# Editing an antibody Fv against a tyrosine–tRNA ligase-like domain

The target was a Bacteroidota protein containing a tyrosine–tRNA ligase SYY-like C-terminal domain, and the sequence used may represent just one domain of it. The site combined an acidic helix, a hydrophobic patch and a lysine-rich loop.

Target sequence: MNIEERDLLDIFEGVPQFDIAKSDLEPGIQIIDLLAQKSKVFQSNGEARRMLQSNAVSINKLKVTADKVLKLDDLIKGKYILVQKGKKNYFLLKVV

Starting Fv: VH: QVHLQQSGAELMKPGASVKISCKATGYSFTYSYMEWVKQRPGHGLEWLGEIDVLDGETHYNEKFKGKATFTTDTSSNTAYMQLSSLTSEDSAVYYCSRRSLFGPIKYWGQGTSVTVSS VL: DIVMTQATPSIPVTPGESVSISCRSNKSLELSGGNTRLYWFLQRPGQSPRLLIFRGSVRFSGVPDRFSGSGSGTAFTLRISRVEAADVGIYFCLQDLDNPATFGAGTKLELK

Folding the sequences together gives this model.
């Protein structure tokens, strides 16, 4: 993927964003912990589990299930994770 | 520094077709939607639809499906809207507007006036 | 289709006053996580619309802080403090939660 960072920032401009510590991803992180504990994409583990079970969650445009473990090699440009929660509801996770 | 430059005003006869261009500079054209909006006095602003520039997928307002057709030319960073079978109801100012792939509608072209004479 | 209602078609104003413009929807515009699908635009005479506020309350870059958006659910307000002559024009709300995206009829701000 040959997207310059300027173009990437334009793509995500105005999308709600959460910062995620790199140390949290280095060992791998369970998707529910990422989306409900380390960020507030979901308000509770229960909400996250229900939407994951209904196949309504995507990471980097790929549908995921509750058993997904995210690692550093899942990052876009080594920095970003795009979360889609249902239809039209996007969140950007930035690894700091 | 984002700019959307639309083609000039058009005076058209009923039954003809017209194609309006919208040239984009200052952002990634490929990773965006181009929105099209109609403005007439007494009818406010009406969303005609959008085209996803990346994959060419279109979403038309059902009210205007068959009237408006959207295309793009990524080599020239230009979006097009064709209006077919023109009537006096099509006399309006038409805007292109840009939305980033995952973000908000931000920028508007200057508008293109189409006048259909009876 | 989601109906957007701006009940007040025009508001006369004196420079220096504060004014509020209302917009209502017939369906909640809230997506979770603060992703409110509500915009405010200004169209000055003879010009194209200009974005002021997105996500209900987030000012677009370069918009003065005397413009603020508030509200949630189905009821939204644009507040303009210390109105200037350059603020005259028509203010539109827009939703893009559902297709077709729909606009309010507009509220004209004009000098007394």
């Amino acid at each position: 993927m040959n997207i310059e960072e300027r173009d990437l920032l334009d793509i995500f401009e105005g999308v709600p964003q959460f910062d995620i510590a790199k140390s949290d991803l280095e060992p791998g992180i369970q998707i529910i912990d990422l989306l409900a504990q380390k960020s507030k994409v979901f308000q509770s583990n229960g909400e996250a589990r229900r939407m994951l079970q209904s196949n309504a969650v995507s990471i980097n445009k790929l549908k995921v299930t509750a058993d997904k473990v995210l690692k550093l090699d899942d990052l876009i440009k080594g920095k970003y994770i795009l979360v889609q929660k249902g239809k039209k509801n996007y969140f950007l996770l930035k690894v700091v | 520094q984002v700019h959307l430059q639309q083609s000039g005003a058009e005076l058209m006869k009923p039954g003809a077709s017209v194609k309006i261009s919208c040239k984009a500079t200052g952002y990634s054209f490929t990773y965006s939607y181009m929105e099209w909006v109609k403005q007439r006095p007494g009818h406010g602003l009406e969303w005609l639809g959008e085209i996803d520039v990346l994959d060419g997928e279109t979403h038309y307002n059902e009210k205007f499906k068959g009237k408006a057709t959207f295309t793009t030319d990524t080599s020239s960073n230009t979006a097009y809207m064709q209006l077919s079978s023109l009537t006096s109801e099509d006399s309006a100012v038409y805007y292109c507007s840009r939305r980033s792939l995952f973000g908000p509608i931000k920028y508007w072209g200057q508008g293109t006036s189409v006048t259909v004479s009876s | 289709d989601i109906v957007m209602t701006q009940a007040t078609p025009s508001i006369p104003v004196t420079p220096g006053e504060s004014v509020s413009i209302s917009c209502r929807s017939n369906k909640s515009l809230e997506l979770s996580g603060g992703n409110t699908r509500l915009y405010w635009f200004l169209q000055r005479p003879g010009q194209s619309p200009r974005l002021l506020i997105f996500r209900g309350s987030v000012r677009f870059s370069g918009v003065p802080d005397r413009f603020s958006g508030s509200g949630s659910g189905t009821a939204f307000t644009l507040r303009i403090s210390r109105v200037e002559a350059a603020d005259v024009g028509i203010y539109f709300c827009l939703q893009d939660l559902d297709n077709p995206a729909t606009f309010g009829a507009g509220t004209k701000l004009e000098l007394k």

All structures and changes in binding described here were computed, and none was measured. Binder residues carry HC (heavy chain) or LC (light chain), while unprefixed residues belong to the target. Numbering is sequential along each chain.

The starting Fv served as the first lead. Its HC faced the helix around Asp10 and Ile11, and its LC spanned Gly14, Pro16 and the stretch from Lys85 to Asn89.

## LC Phe54Tyr

The framework residue LC Phe54 lay against Gly14. With tyrosine there, the modelled interface was essentially unchanged, and the edit was not kept. The ring still met Gly14, and its hydroxyl apparently added little.

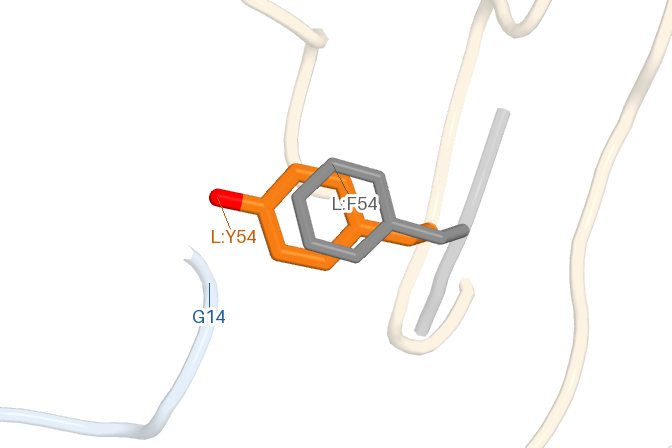
LC Phe54Tyr is shown beside Gly14, with the old side chain gray, the new one orange and the target blue. In every panel, a dashed line is a polar contact in that particular model; the text goes by what most predictions agree on, which may be fewer bonds.

## LC Phe60Pro/Asp96Arg

LC Phe60 grazed Glu13, and the backbone of LC Asp96 hydrogen-bonded to Lys88. By the model, this mutant was less likely to bind, and it could not be placed reliably. Arginine may have been repelled by the lysine-rich loop, or proline may have distorted CDR-L2.

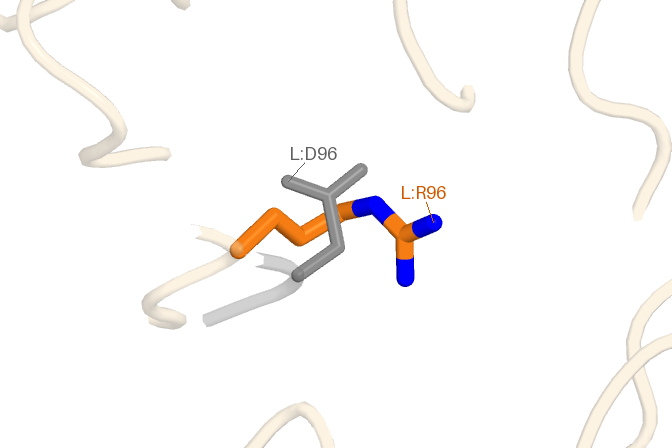
LC Asp96Arg is shown with no target residue near enough to draw.

## HC Lys106Tyr

In CDR-H3, HC Lys106 formed salt bridges with Asp10 and Glu13. The modelled interface improved with tyrosine, making this mutant the current lead.

HC Tyr106 made no stable target contact, so the contacts do not readily explain the gain. Its effect may have been indirect: among other shifts, HC Arg98 moved its salt bridge from Asp10 to Glu13, and HC Ser28 gained hydrogen bonds to Asp7 and Asp10.

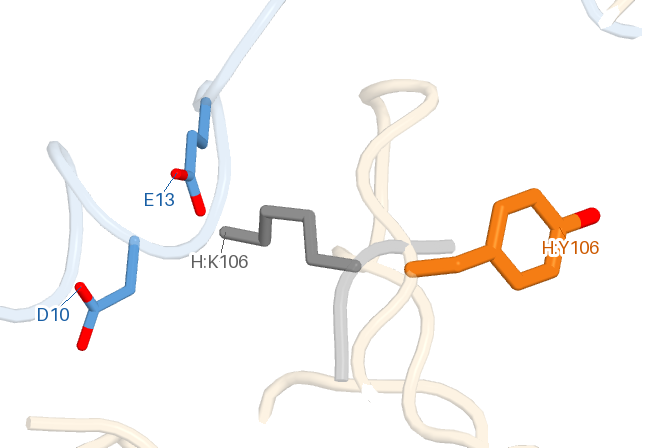
HC Lys106Tyr is shown with Asp10 and Glu13.

## LC Asp96Asn

This edit removed the charge from LC Asp96, whose backbone bonded to Lys88. The modelled interface deteriorated. Asparagine kept no lasting contact, and LC Leu31 and LC Leu97 also lost hold of Lys88. The acid probably helped attract that lysine or shape CDR-L3, which would also fit the arginine mutant.

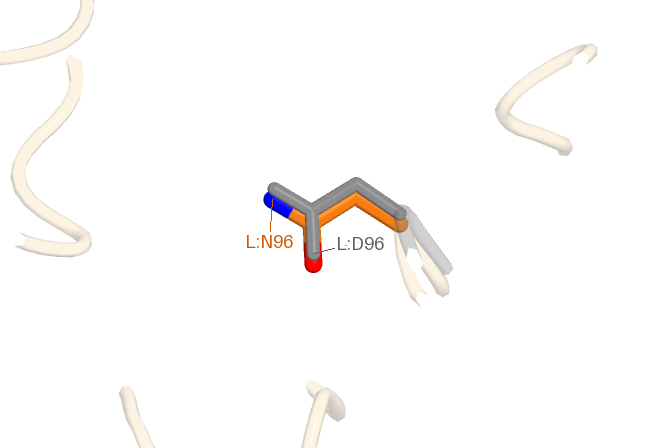
LC Asp96Asn is shown with no target residue within drawing range.

## HC Gly103Leu/Tyr107Arg

HC Gly103 brushed Ile11, Glu13 and Val15, while HC Tyr107 hydrogen-bonded to Glu13. The model rated the mutant far less likely to bind and gave it no dependable placement. Leucine may have crowded a tight turn, although losing the tyrosine could also have mattered.

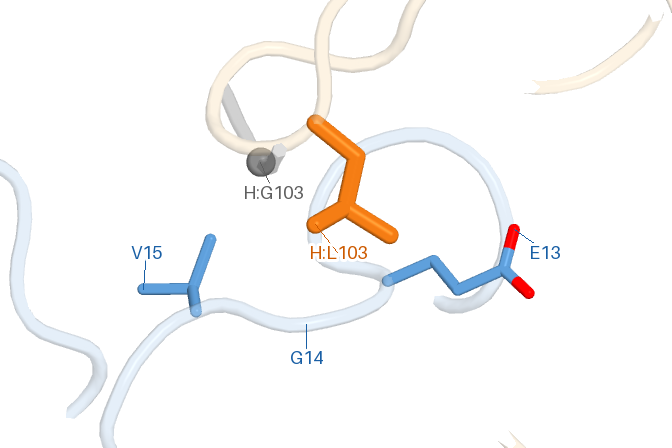
HC Gly103Leu is overlaid on the earlier design's pose, near Glu13, Gly14 and Val15.

## HC Leu101Ser/Phe102Tyr and LC Ser32Asp

HC Leu101 rested on Ile11. HC Phe102 shared a backbone hydrogen bond with Ile11 and nestled among Ile11, Phe12, Lys61, Leu82 and Tyr90. LC Ser32 hydrogen-bonded to Lys85 and Asn89. Together the edits improved the modelled interface, and all three entered the current lead.

HC Tyr102 filled the same patch without the backbone bond, and HC Ser101 only skimmed Tyr90. HC Ser100 engaged Ile11, while HC Arg98 returned to Asp10. LC Asp32 formed a salt bridge with Lys85, despite lying near the similarly charged Glu47. That bridge plausibly helped, but no edit was tested alone.

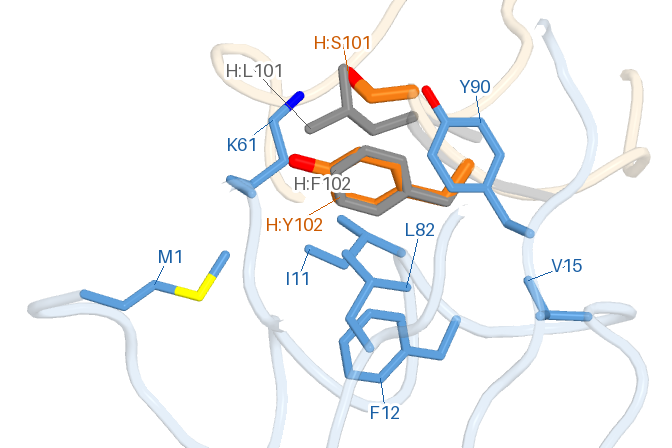
HC Leu101Ser/Phe102Tyr is shown among target residues including Ile11, Phe12, Lys61, Leu82 and Tyr90.

## LC Leu31Ser

In CDR-L1, LC Leu31 leaned against Lys88 and Asn89. Serine made binding less likely, by the model. It hydrogen-bonded to Asn89, but the packing disappeared, as did the bridge between LC Asp32 and Lys85. Leucine's bulk may have kept the two loops aligned.

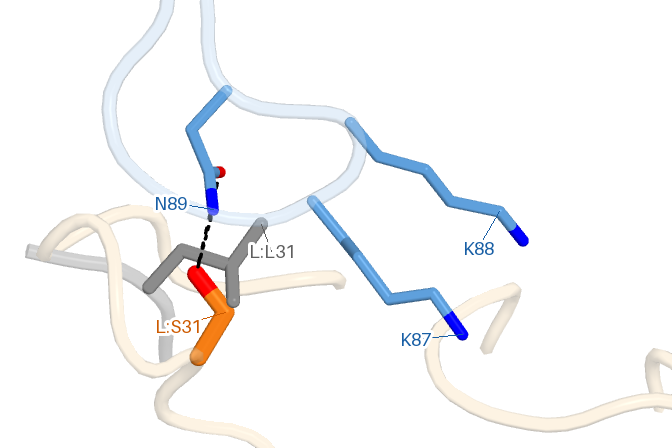
LC Leu31Ser is shown with Lys87, Lys88 and Asn89.

## HC Tyr31Val/Ser100Arg and LC Phe54Tyr

HC Tyr31 covered Ile3 and Ile11, HC Ser100 touched Ile11 and bonded to its backbone, and LC Phe54 met Gly14. The modelled interface deteriorated sharply.

HC Arg100 gained salt bridges with Asp10 and Glu13 but gave up the bond to Ile11. HC Val31 no longer reached Ile3, while LC Tyr54 stayed on Gly14. The new charge pairs perhaps could not repay the loss of close fit.

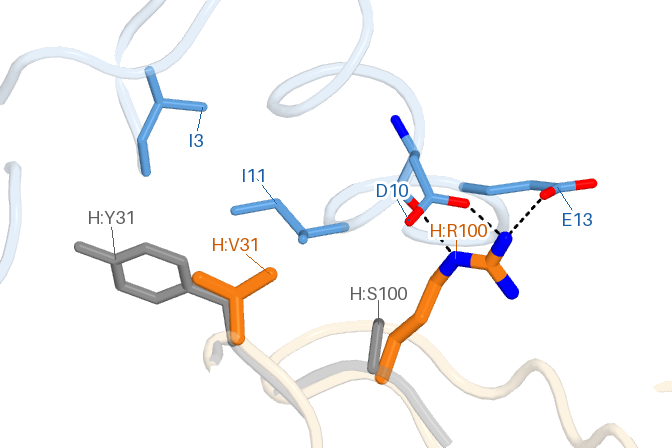
HC Tyr31Val/Ser100Arg is shown with Ile3, Asp10, Ile11 and Glu13.

## HC Ser101Pro/Ile105Asn and LC Gly33Thr

HC Ile105 lay across Glu13 and Gly14. HC Ser101 had only glancing contact with Tyr90, as did LC Gly33 with Pro16 and Phe91. This mutant was less likely to bind than the current lead, by the model.

HC Pro101 met Ile11, which HC Ser100 released. HC Asn105 traded packing for a hydrogen bond to Glu13, and LC Thr33 grazed Gln43. A poorer seating of CDR-H3 is one possible explanation.

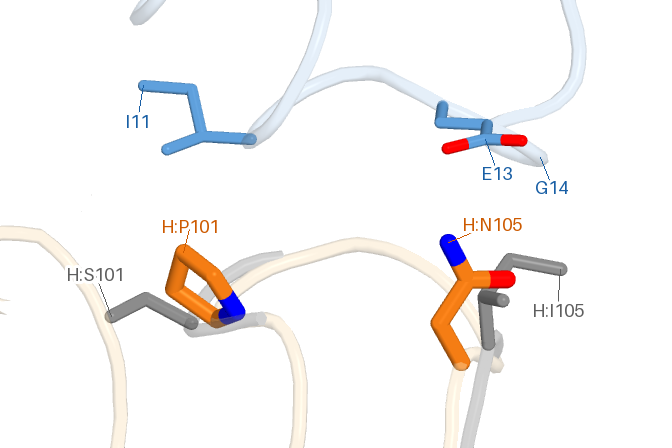
HC Ser101Pro/Ile105Asn is shown with Ile11, Glu13 and Gly14.

## HC Tyr27Thr/Ser100Asp/Tyr107Ser

HC Ser100 held Ile11, while HC Tyr27 and HC Tyr107 lightly touched Asp10 and Glu13, respectively. Binding became far less likely in the model, and no trustworthy complex emerged. Aspartate may have been repelled by the acidic helix, and removing two rings may have loosened the HC loops.

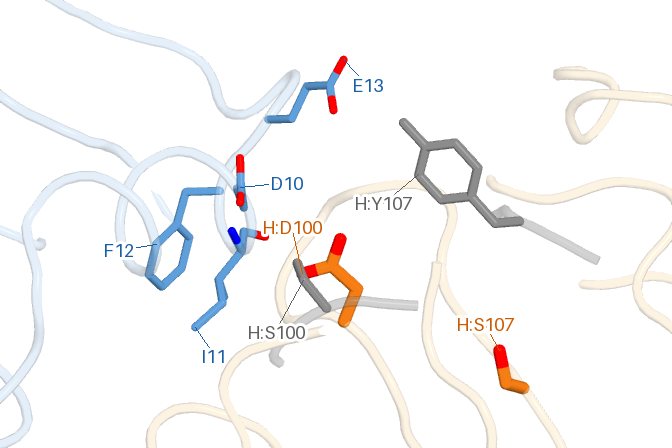
HC Ser100Asp/Tyr107Ser is shown with Asp10, Ile11, Phe12 and Glu13.

## LC Asp98Glu

In CDR-L3, LC Asp98 just reached Lys88. Lengthening it left the modelled interface about the same, and the current lead stood. Glutamate kept both the charge and the marginal contact, suggesting a peripheral position.

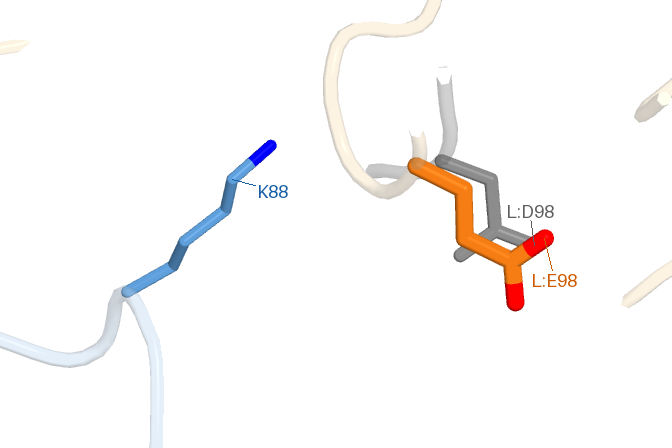
LC Asp98Glu is shown beside Lys88.

## HC Tyr27Phe and LC Phe54Tyr

HC Tyr27 brushed Asp10, and LC Phe54 rested on Gly14. The modelled interface improved, and both edits joined the current lead.

Each new ring kept its predecessor's contact, while the HC Ser28 backbone gained a hydrogen bond to Asp10. LC Phe54Tyr had been neutral alone, which hints at a CDR-H1 adjustment, but that test used a different background and the credit remains uncertain.

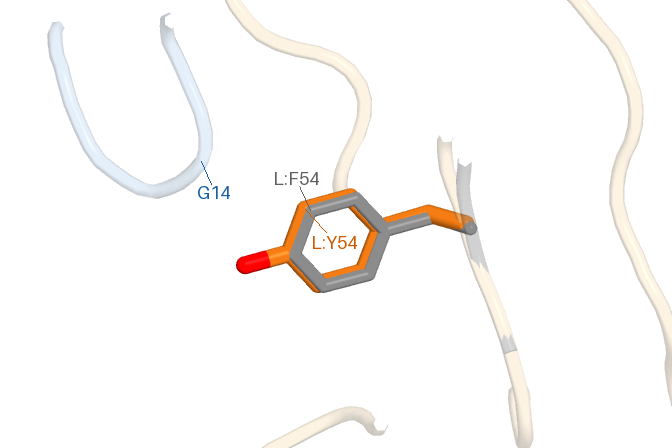
LC Phe54Tyr is shown against Gly14.

## HC Asp52Glu/Tyr106Lys

Neither HC Asp52, in CDR-H2, nor HC Tyr106 consistently touched the target. Replacing both made the modelled interface deteriorate markedly.

HC Lys106 regained its salt bridge with Glu13, but HC Ile105 lost its packing there, and HC Glu52 found no steady partner. Lysine may have unsettled CDR-H3, consistent with the earlier gain on removing it, though the second edit could share responsibility.

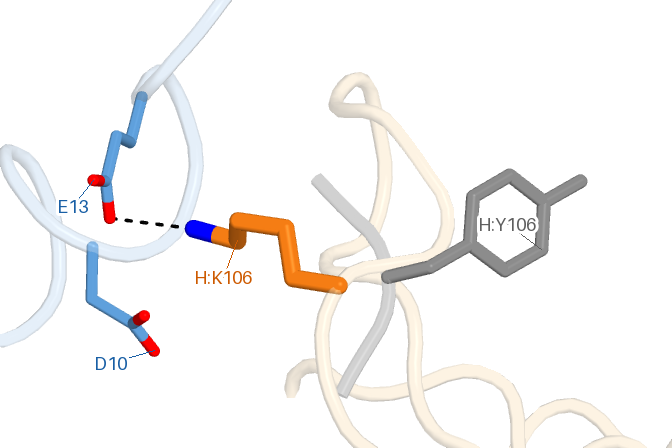
HC Tyr106Lys is shown with Asp10 and Glu13.

## HC Pro104Tyr and LC Leu31Glu/Asn35Phe

HC Pro104 sat on Gly14, and LC Leu31 on Lys88 and Asn89. LC Asn35 touched Pro16 and hydrogen-bonded to Asn89 and the Tyr90 backbone. By the model, the mutant was far less likely to bind.

New contacts were nevertheless plentiful. HC Tyr104 bonded to the backbones of Glu13 and Tyr90, and LC Glu31 to the backbone from Lys87 to Asn89. LC Phe35 covered Pro16, Asn89 and Phe91 but lacked asparagine's hydrogen bonds. Losing those bonds or proline's rigidity may have been costly, but the contacts alone do not explain so large a decline.

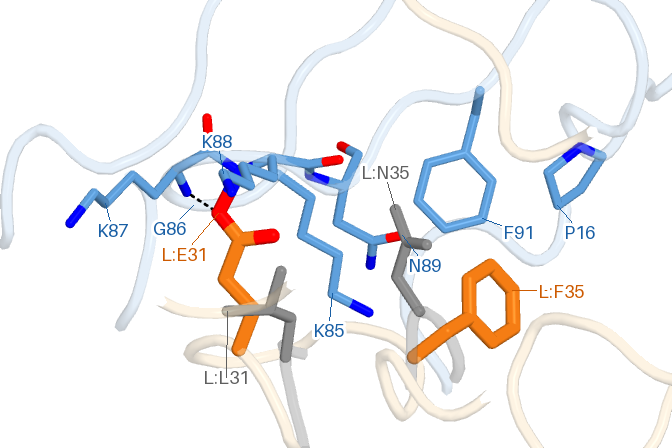
LC Leu31Glu/Asn35Phe is shown near Pro16, Lys85 to Asn89 and Phe91, with the old binder overlaid on the new pose.

## HC Tyr106Lys and LC Leu97Tyr

HC Tyr106 had no persistent contact, whereas the LC Leu97 backbone bonded to Lys88. The model found this mutant much less likely to bind and could not position it with confidence. Lysine again accompanied a loss, although a bulky ring might also have disturbed CDR-L3.

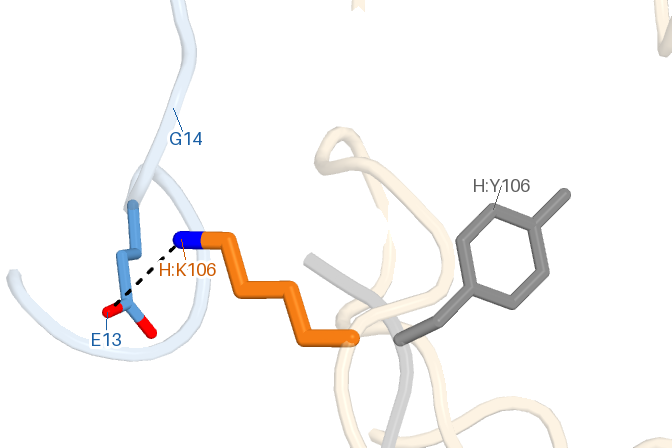
HC Tyr106Lys is shown with Glu13 and Gly14.

## HC Tyr31Met/Pro104Ile and LC Tyr54Phe

HC Tyr31 spanned Ile3 and Ile11, while HC Pro104 and LC Tyr54 both contacted Gly14. The modelled interface deteriorated, and the current lead was retained.

HC Met31 lost Ile3, as valine had. HC Ile104 exchanged Gly14 for a backbone bond with Glu13, while LC Phe54 kept its contact. Reduced packing may explain the result, but the edits cannot be separated.

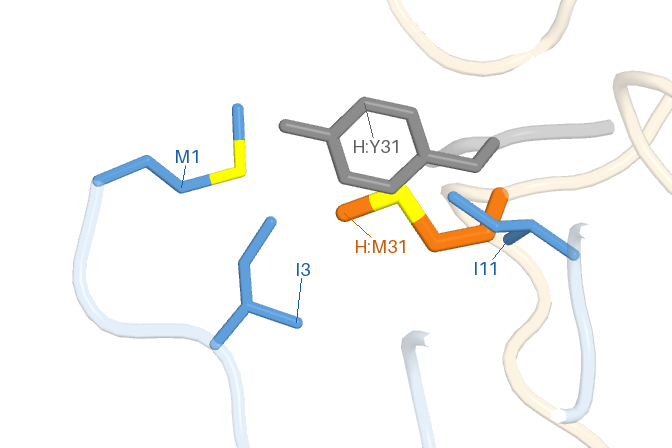
HC Tyr31Met is shown with Met1, Ile3 and Ile11.

## The final Fv

The best design combined HC Tyr27Phe/Leu101Ser/Phe102Tyr/Lys106Tyr with LC Ser32Asp/Phe54Tyr. By the model, it was far more likely to bind than the starting Fv, although its interface was predicted with only moderate confidence.

Final Fv: VH: QVHLQQSGAELMKPGASVKISCKATGFSFTYSYMEWVKQRPGHGLEWLGEIDVLDGETHYNEKFKGKATFTTDTSSNTAYMQLSSLTSEDSAVYYCSRRSSYGPIYYWGQGTSVTVSS VL: DIVMTQATPSIPVTPGESVSISCRSNKSLELDGGNTRLYWFLQRPGQSPRLLIYRGSVRFSGVPDRFSGSGSGTAFTLRISRVEAADVGIYFCLQDLDNPATFGAGTKLELK

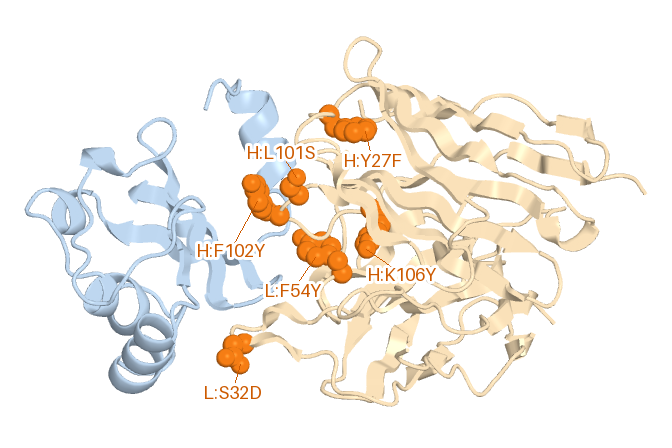
The final complex is shown with the target pale blue, the binder pale orange and the side chains that differ from the start as orange spheres.

## What the predictions favor

On the hydrophobic patch, the predictions favor aromatic rings, with HC Tyr102 against Ile11, Phe12, Leu82 and Tyr90, and HC Tyr31 reaching Ile3. Along the acidic helix and the adjoining loop, they favor a small polar HC Ser100 on Ile11, HC Arg98 paired with Asp10, and nonpolar HC Pro104 and HC Ile105 over Gly14 and Glu13. Either phenylalanine or tyrosine at LC 54 can cover Gly14.

At the lysine-rich loop, they favor acids at LC 32 and LC 96, supported by packing from LC Leu31 and hydrogen bonds from LC Asn35.

Single edits argue most directly against lysine at HC 106, serine at LC 31 and asparagine at LC 96. Combined edits suggest, less firmly, avoiding either charge at HC 100, bulk at HC 103 and loss of the ring at HC 31 or HC 107. Overall, the predictions favor preserving close fit over adding salt bridges to Asp10 and Glu13.